User: The target is a bacterial thioredoxin-dependent peroxiredoxin: MLETNTPFPDFSLPGQDGKIHTLADYAGKWLVLYFYPRDNTSGCSLEASSFAGLIKKYSAKNTEVVGISADSVASHAKFAAKLELPFTLLSDEAHTLLEKTGVWQKKKMAGNEYMGIVRSTCIVDPKGMVRAAWTKVKVDGHAEAVLEKLHELQG

The starting binder is a nanobody: QVQLVESGGGPVEAGGSLRLSCAASGRTLDDYIFAWFRQAPGKEREFLSVLIVANNITSIADSVKGRFTMSRDPAKITVYLQMNGLKPEDTAVYYCAAWAFLPDPDTGPRRLRRDWGQGTQVTVSS

Computed backbone of the complex, before any changes:
């Protein structure tokens, strides 16, 4: 589980550009990391578009937005191009970061258990420390709430 | 920035094939993602395909899967859209796009830079 005032775990994951991204690449910047279940679903599309609609406001606060799921690089490239997303999507097919953060959990549907991503978000400061975390996120209004919390933390 | 020029459009009979080309200018495009879109009159722009230059992986929209293929020439800065089994509903202006996340030199957030071509008309008659 992500806890405030703890270091965010290191990672080395490919983005939709086919390049490896690391936590160190974001040093000196604020980072909004959101974890979503799957590319191309309606909820995940709405969440991505909501953050995209606020991207200028995040950039004005020296903040990058990054999405993470277990979908492939090819899936992310398609999803990001289709929605014209202005930020990085990281591919964690092996679930390494998803497990380290605790967002990869047992879920139940119709009495069946399976492993999946619990929709979550965190804010990481320029020193790599978690400053805020949300779990079991409802998409409506979420990107705005994260922006408001970011402003509070910076100020 | 990347300058993009599409070519290869024109009239074609239903069932026919066309190969669209997008010539890109730039020194190194290894960080770039290319995509094809189309826009029919009175409709929203539709995503068709994407190619990741760094690893040469492609993805195709479900609406044209099996008929359209995206590729690039490894010796040239050119990407292609091969279109087979064309139908009248494929009539549109076809656009090439390119973008990459480029770091801000003043340590700002990495930014998506997106460039578009002028488009090439494809007209499929029945």
């Amino acid at each position: 589980m992500l806890e405030t005032n703890t270091p965010f775990p290191d990672f080395s994951l490919p983005g939709q550009d086919g390049k490896i991204h690391t936590l160190a690449d974001y040093a000196g910047k604020w980072l909004v990391l959101y974890f979503y279940p799957r590319d191309n679903t309606s909820g995940c599309s709405l969440e991505a578009s909501s953050f995209a609609g606020l991207i200028k406001k995040y950039s004005a606060k020296n903040t990058e937005v990054v999405g993470i799921s277990a979908d492939s690089v090819a899936s992310h490239a398609k999803f990001a191009a289709k929605l014209e997303l202005p930020f990085t999507l990281l591919s964690d097919e092996a679930h390494t970061l998803l497990e380290k953060t605790g967002v990869w959990q047992k879920k139940k549907m119709a009495g069946n258990e399976y492993m999946g991503i619990v929709r979550s978000t965190c804010i990481v400061d320029p020193k790599g420390m978690v400053r805020a975390a949300w779990t079991k996120v409802k998409v409506d209004g979420h990107a705005e709430a994260v922006l408001e919390k970011l402003h509070e933390l910076q100020g | 920035q990347v300058q993009l020029v599409e070519s290869g459009g024109g009239p074609v009979e239903a069932g026919g094939s066309l190969r669209l080309s997008c010539a890109a200018s730039g020194r190194t495009l290894d960080d770039y993602i290319f995509a094809w879109f189309r826009q029919a009159p009175g409709k929203e722009r539709e995503f068709l395909s994407v190619l990741i230059v760094a690893n040469n992986i492609t993805s195709i929209a479900d609406s044209v899967k099996g008929r359209f293929t995206m590729s690039r020439d490894p010796a040239k800065i050119t990407v292609y859209l091969q279109m087979n089994g064309l139908k009248p509903e494929d009539t549109a202006v076809y656009y090439c796009a390119a973008w990459a996340f480029l770091p801000d030199p003043d340590t700002g957030p990495r930014r998506l830079r997106r460039d578009w071509g002028q488009g090439t008309q494809v007209t499929v008659s029945s």

Where do they meet?

Reply: The nanobody's framework and CDR2 cover the target helix bearing Ala77, Lys78 and Ala81. CDR1 lies against target Gln16, Asp17 and Lys19, while CDR3 reaches the target stretches from Asn62 to Glu64 and Glu84 to Thr88. Numbering is sequential along each chain, with no antibody scheme. All structures and outcomes here are computed predictions, untested by experiment.

User: How does P109V affect recognition of the target?

Reply: Recognition is predicted to improve. In CDR3, Pro109 rests against target Asn62, Thr63 and Glu64, and valine trades the Thr63 contact for one with target Lys29. Its branched side chain or freer backbone may suit this surface better. This design becomes the parent, on which further replacements are made.

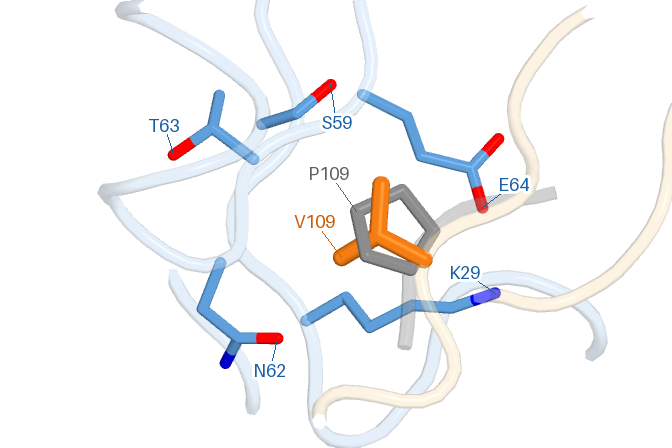
P109V beside target Lys29, Asn62, Thr63 and Glu64, with the old side chain gray, the new one orange and target residues blue. Each close-up shows one of several predicted models, with close polar atoms joined by dashes; the description keeps to bonds found in a majority of the models.

User: For binding, is I33V/N55K/S59F/R111K an upgrade or a downgrade?

Reply: A large predicted downgrade. In the parent, Ile33 meets target Gln16 and Asp17, and binder Ser59 meets target Lys78, while binder Asn55 and Arg111 only graze the surface. The variant cannot be placed reliably, and no single replacement can be blamed.

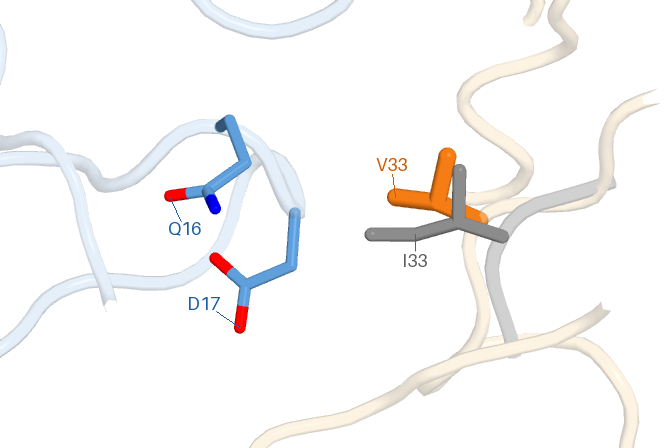
I33V with target Gln16 and Asp17.

User: With D31N/V50D/T107N/R114F, is binding tightened or loosened?

Reply: Greatly loosened, by the look of the model. The binder shifts to a different pose, losing the salt bridges from its Asp31 to target Lys19 and its Arg114 to target Glu84. Binder Asp50 now pairs with target Lys100, and Phe114 lies against target Thr6 and Pro7, while neither new asparagine finds a steady partner. Their individual effects cannot be separated here.

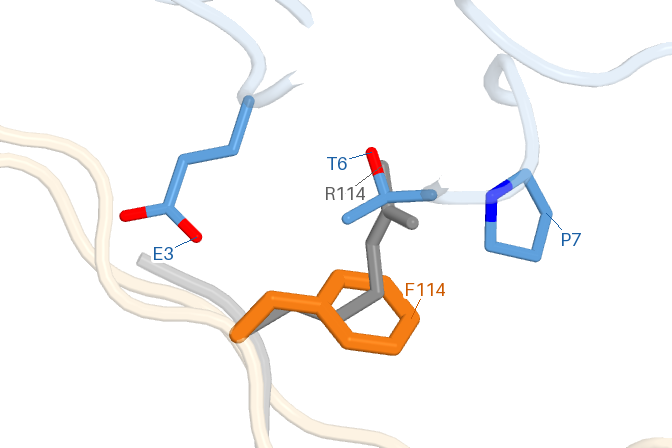
R114F near target Glu3, Thr6 and Pro7, with the old binder laid onto the new pose.

User: Could you help me understand what R110E does to recognition?

Reply: Predicted recognition suffers badly. Arg110 in CDR3 hydrogen-bonds to target Tyr26 and holds target Glu64 through a salt bridge and a backbone hydrogen bond. Glutamate leaves no dependable pose. Although target Lys29 is nearby, repulsion from Glu64 probably outweighs any attraction to that lysine.

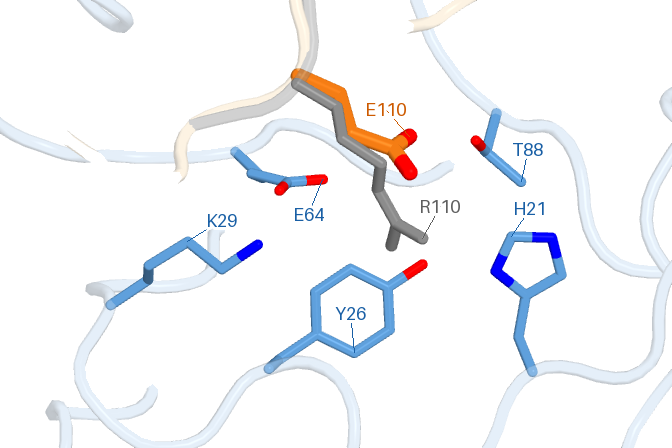
R110E among target Tyr26, Lys29 and Glu64.

User: Is V50I an upgrade or a downgrade?

Reply: A steep downgrade in the predictions. Framework Val50 sits against Ala77 and Ala81 on the target helix, and with isoleucine no convincing complex emerges. Alanines allow a close approach, so there may be no room for even one extra carbon.

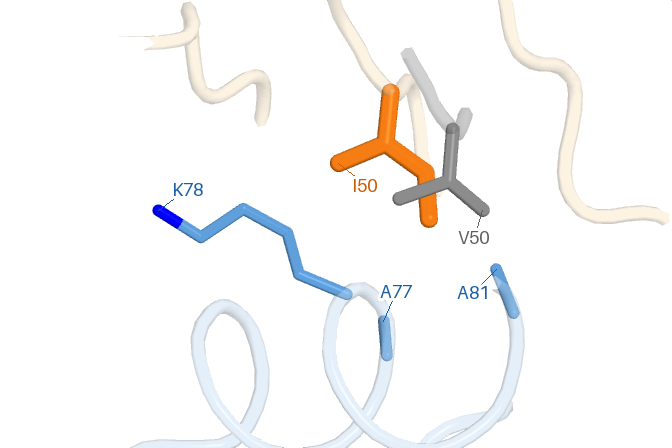
V50I opposite target Ala77, Lys78 and Ala81.

User: Does V50L tighten or loosen binding?

Reply: It is expected to loosen it sharply. Leucine preserves the nonpolar character facing those target alanines, yet the binder's placement again becomes uncertain. It is as large as isoleucine but branches differently, which suggests that size is the difficulty.

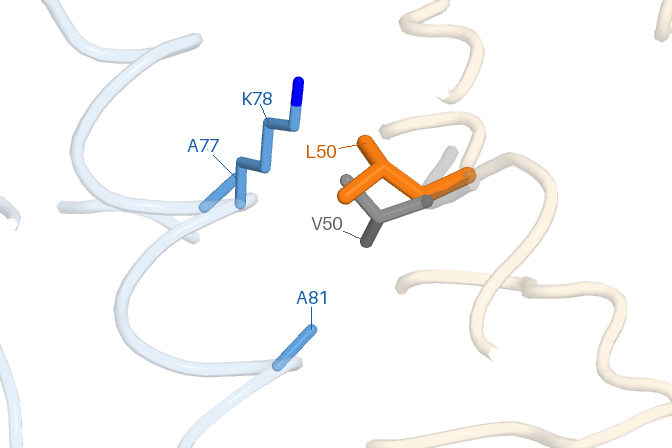
V50L with target Ala77, Lys78 and Ala81.

User: What happens to recognition with V50D alone?

Reply: It suffers severely in the model, with no trustworthy pose. Aspartate is close to valine in size, but burying a charge against the methyl groups of target Ala77 and Ala81 is probably costly. This replacement may also have contributed to the loss in the earlier combination.

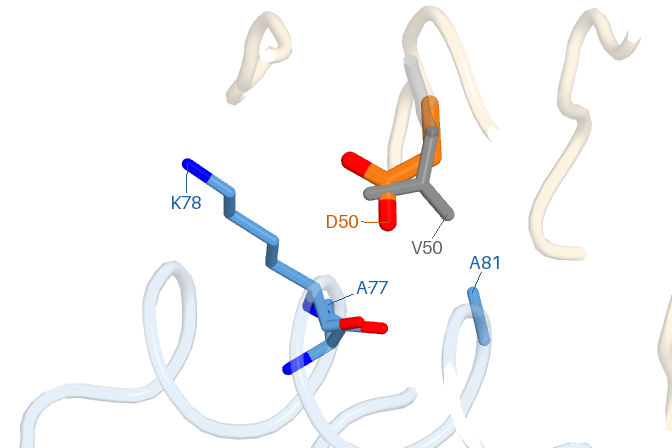
V50D facing target Ala77, Lys78 and Ala81.

User: Would I33Y be an upgrade or a downgrade?

Reply: A computed downgrade. Ile33 in CDR1 contacts target Gln16 and Asp17, whereas tyrosine keeps only Gln16. Binder Trp99 gains a contact with target Glu84, but that does not compensate. The flat ring seems to fit less well than the compact, branched chain.

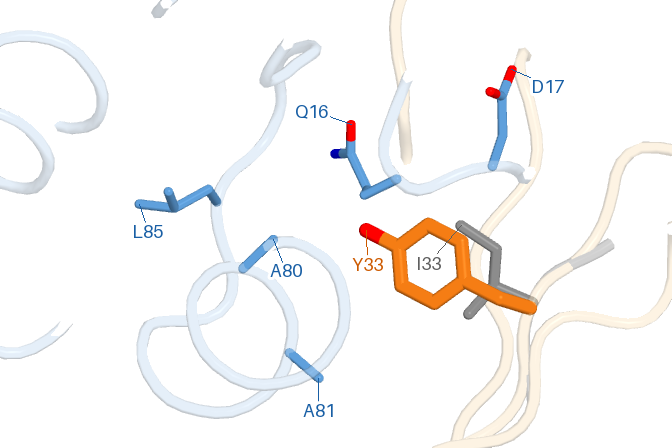
I33Y near target Gln16, Asp17, Ala80, Ala81 and Leu85.

User: With T107R, is binding tighter or looser?

Reply: Looser, according to the prediction. Thr107 in CDR3 just brushes target Asn62, and arginine merely skims target Lys29 and Ser59. A positive charge near that lysine could be unfavorable, but such faint contacts do not settle the cause.

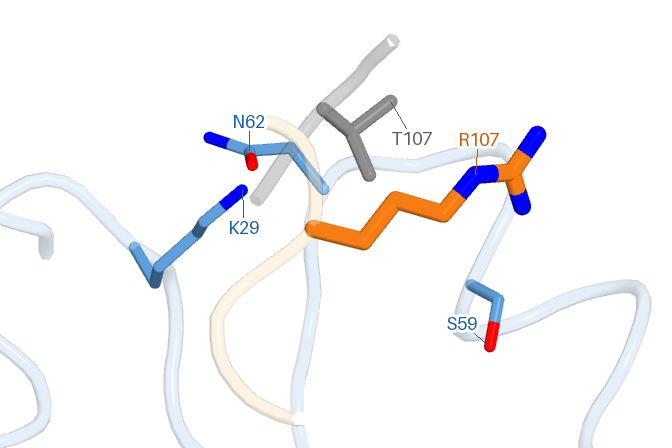
T107R with target Lys29, Ser59 and Asn62.

User: I wonder how N55D affects recognition.

Reply: Modelled recognition suffers greatly. Both side chains at this CDR2 position only graze target Gly18 and Val73. Elsewhere, binder Val50 and Ile52 gain contacts with target Lys78 and Val73 respectively, while binder Arg114 loses its packing against target Glu84. These shifts hardly explain so large a drop, though a negative charge may be unwelcome beside a nonpolar patch.

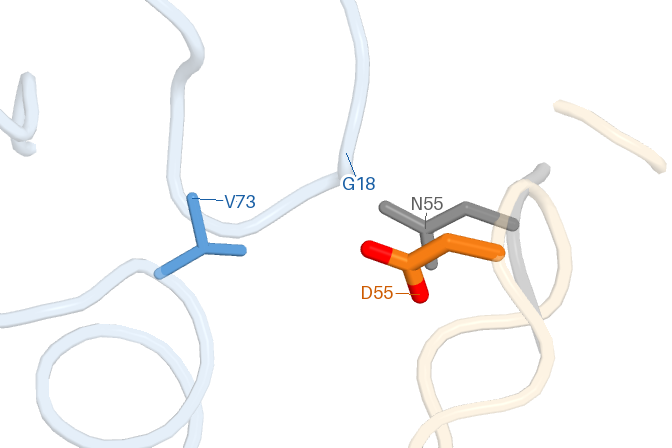
N55D beside target Gly18 and Val73.

User: Is the I57W design a step up or down?

Reply: A long step down, as predicted binding goes. Ile57 in CDR2 leans on target Ala74, and with tryptophan the binder has no reliable position. The bulky indole may keep CDR2 from settling against the helix.

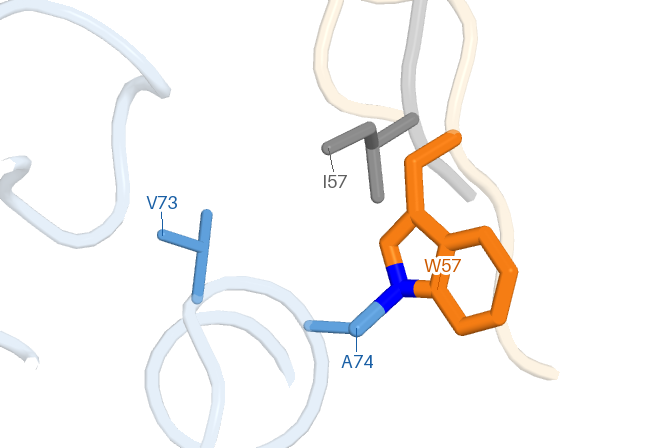
I57W beside target Val73 and Ala74.

User: Is binding tightened or loosened by V50N?

Reply: Much loosened, the model suggests. Valine's fit against target Ala77 and Ala81 gives way to an uncertain pose. Asparagine is neutral, so charge cannot be the only problem. Taken together, the replacements here imply a need for something both small and nonpolar.

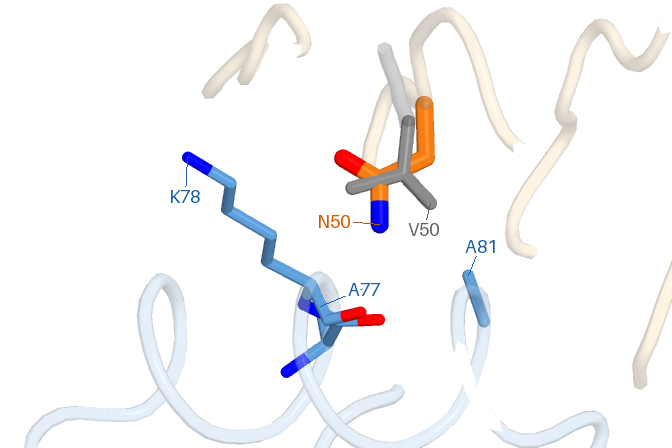
V50N opposite target Ala77, Lys78 and Ala81.

User: How well does the binder recognise the target with I33F?

Reply: Far less well, in the prediction. Phenylalanine touches target Gln16 and Asp17 just as isoleucine does, so the contacts do not explain the loss. Since tyrosine also fares poorly, aromatic rings appear ill suited here.

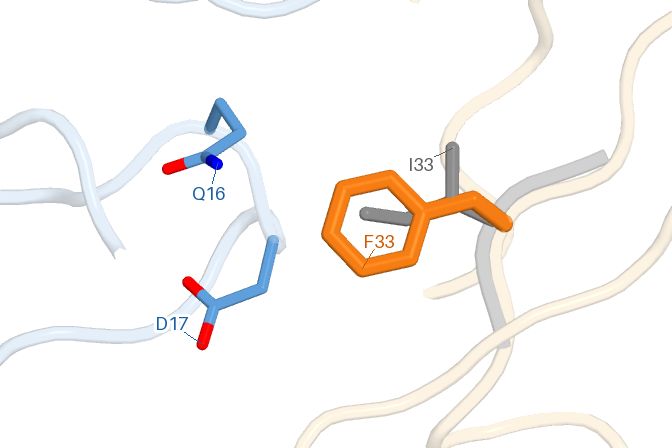
I33F with target Gln16 and Asp17.

User: Is I33F/I52D/A54S/V109I an upgrade or a downgrade?

Reply: A major predicted downgrade, with no credible pose. I33F is already harmful alone, and I52D puts a negative charge where binder Ile52 meets target Asp17 and Ala77, which could add repulsion. The milder replacements, at binder Ala54 beside target Gly18 and binder Val109 beside target Asn62, cannot be judged from this combination.

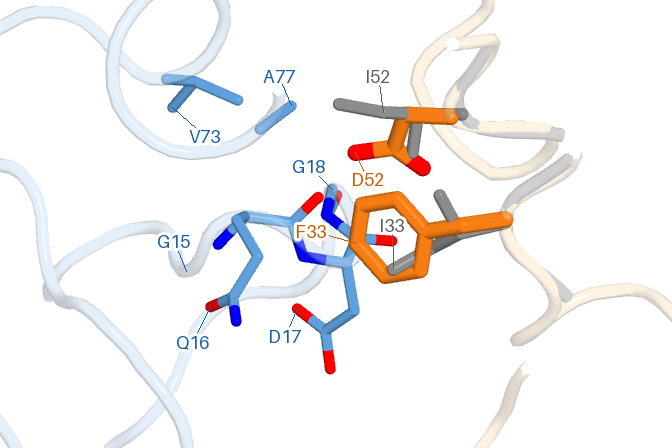
I52D and I33F near target Gln16, Asp17, Val73 and Ala77, with the variant laid onto the parent's pose.

User: With A54R, is binding tightened or loosened?

Reply: Greatly tightened, by the look of the model. Ala54 in CDR2 contacts target Gly18, and arginine keeps that contact while extending to target Lys19. Binder Val50 also picks up target Lys78. The longer chain probably adds packing, and its charge may suit nearby target Asp17, although no salt bridge is predicted. This design, carrying P109V/A54R, becomes the parent.

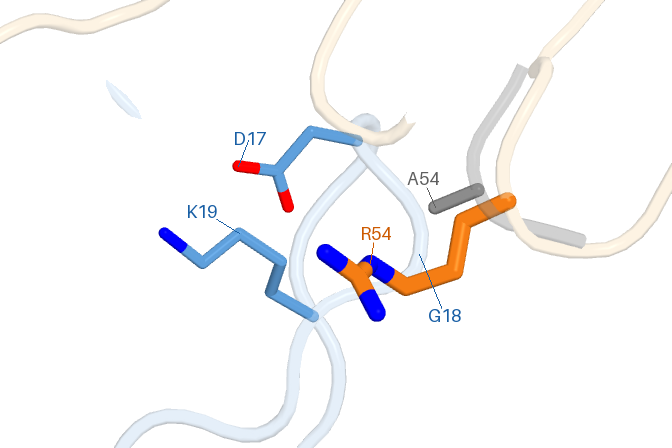
A54R alongside target Asp17, Gly18 and Lys19.

User: What is the effect of N55L on recognition?

Reply: Computed recognition improves. Where asparagine only skims target Gly18 and Val73, leucine settles against both, plausibly because a hydrocarbon chain suits this patch. That also fits the poor result with aspartate. Binder Arg110 gains a contact with target His21, while binder Ile57 and Ser59 let go of target Ala74. N55L joins the parent.

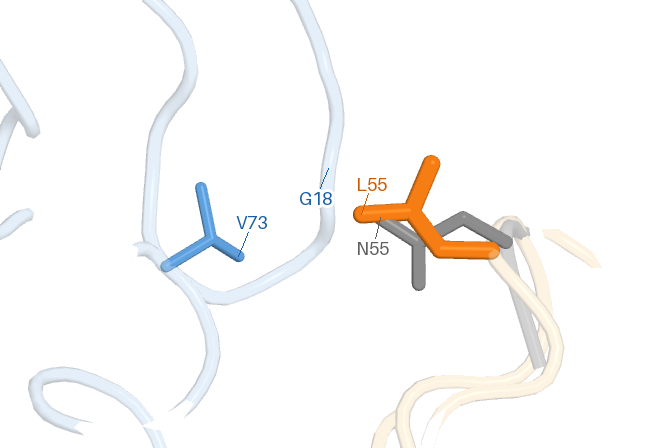
N55L with target Gly18 and Val73.

User: Is L112M an upgrade or a downgrade?

Reply: Neither; it is predicted to be a sideways move. Leucine and methionine at this CDR3 position both rest on target Pro86, one nonpolar chain standing in for another of similar size. The parent keeps leucine.

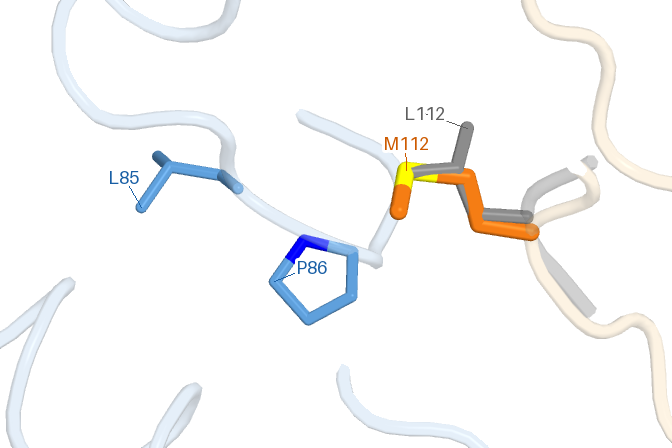
L112M beside target Leu85 and Pro86.

User: Does T28G/T58A/F101I/L112M tighten or loosen binding?

Reply: It tightens it, judging by the prediction, and all these replacements are kept. Binder positions 28 in CDR1 and 58 in CDR2 have no lasting target contact before or after. In CDR3, Phe101 lies against target Pro86 and Phe87, whereas Ile101 only brushes the surface. Binder Met112 now contacts target Gln16, Asp17 and Phe87 as well as Pro86, with which it forms a backbone-to-backbone hydrogen bond.

Elsewhere, binder Trp99 gains target Glu84, and binder Thr107 and Val109 gain target Ser59. Val109 leaves target Lys29 and Glu64, and binder Gly108 loses its hydrogen bond to that lysine. Because L112M alone changes little, the smaller Ile101 may be making room for methionine, but no single replacement can be credited.

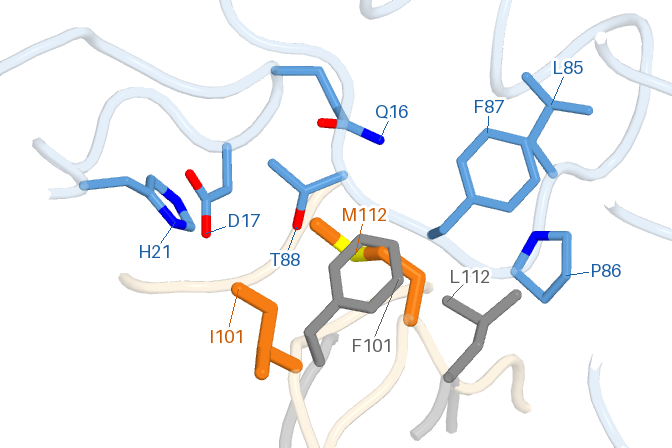
L112M and F101I among target Gln16, Asp17, His21, Pro86, Phe87 and Thr88.

User: Which design is best overall?

Reply: The one carrying T28G/A54R/N55L/T58A/F101I/P109V/L112M, which has a confidently modelled interface and is predicted to bind far better than the start: QVQLVESGGGPVEAGGSLRLSCAASGRGLDDYIFAWFRQAPGKEREFLSVLIVRLNIASIADSVKGRFTMSRDPAKITVYLQMNGLKPEDTAVYYCAAWAILPDPDTGVRRMRRDWGQGTQVTVSS

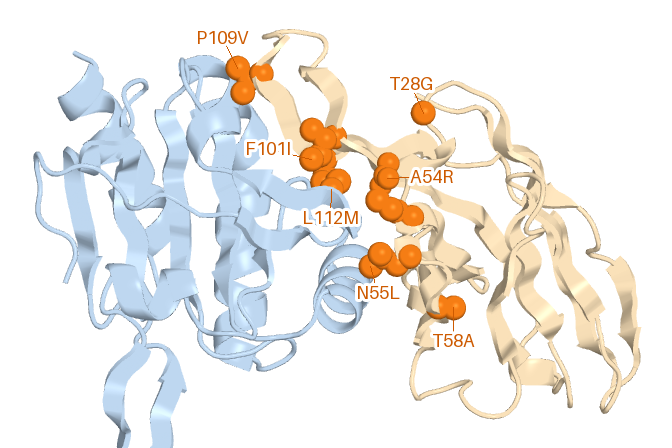
The whole final complex, with the target pale blue, the binder pale orange and side chains that differ from the start as orange spheres.

User: What does this target want from a binder?

Reply: The predictions favor a close, nonpolar fit against the target helix around Ala77 and Ala81, supplied by binder Phe47, Ile52, Trp99 and a small valine at 50. They favor isoleucine at binder position 33 against target Gln16 and Asp17, a long arginine at 54 along target Gly18 and Lys19, and a nonpolar leucine at 55 against target Val73. In CDR3, they prefer valine to proline at 109, and favor Met112 by target Pro86 as part of the combination containing Ile101.

Complementary charges surround this core. Binder Asp31 pairs with target Lys19, Asp62 with target Lys78, Asp104 and Asp106 with target Lys56, Arg110 with target Glu64, and Arg45 and Arg114 with target Glu84. Of these, only Arg110 is probed alone.

On the binder, the predictions argue against larger or polar side chains at 50, aromatic rings at 33, tryptophan at 57, arginine at 107, and negative charge at 55 or 110.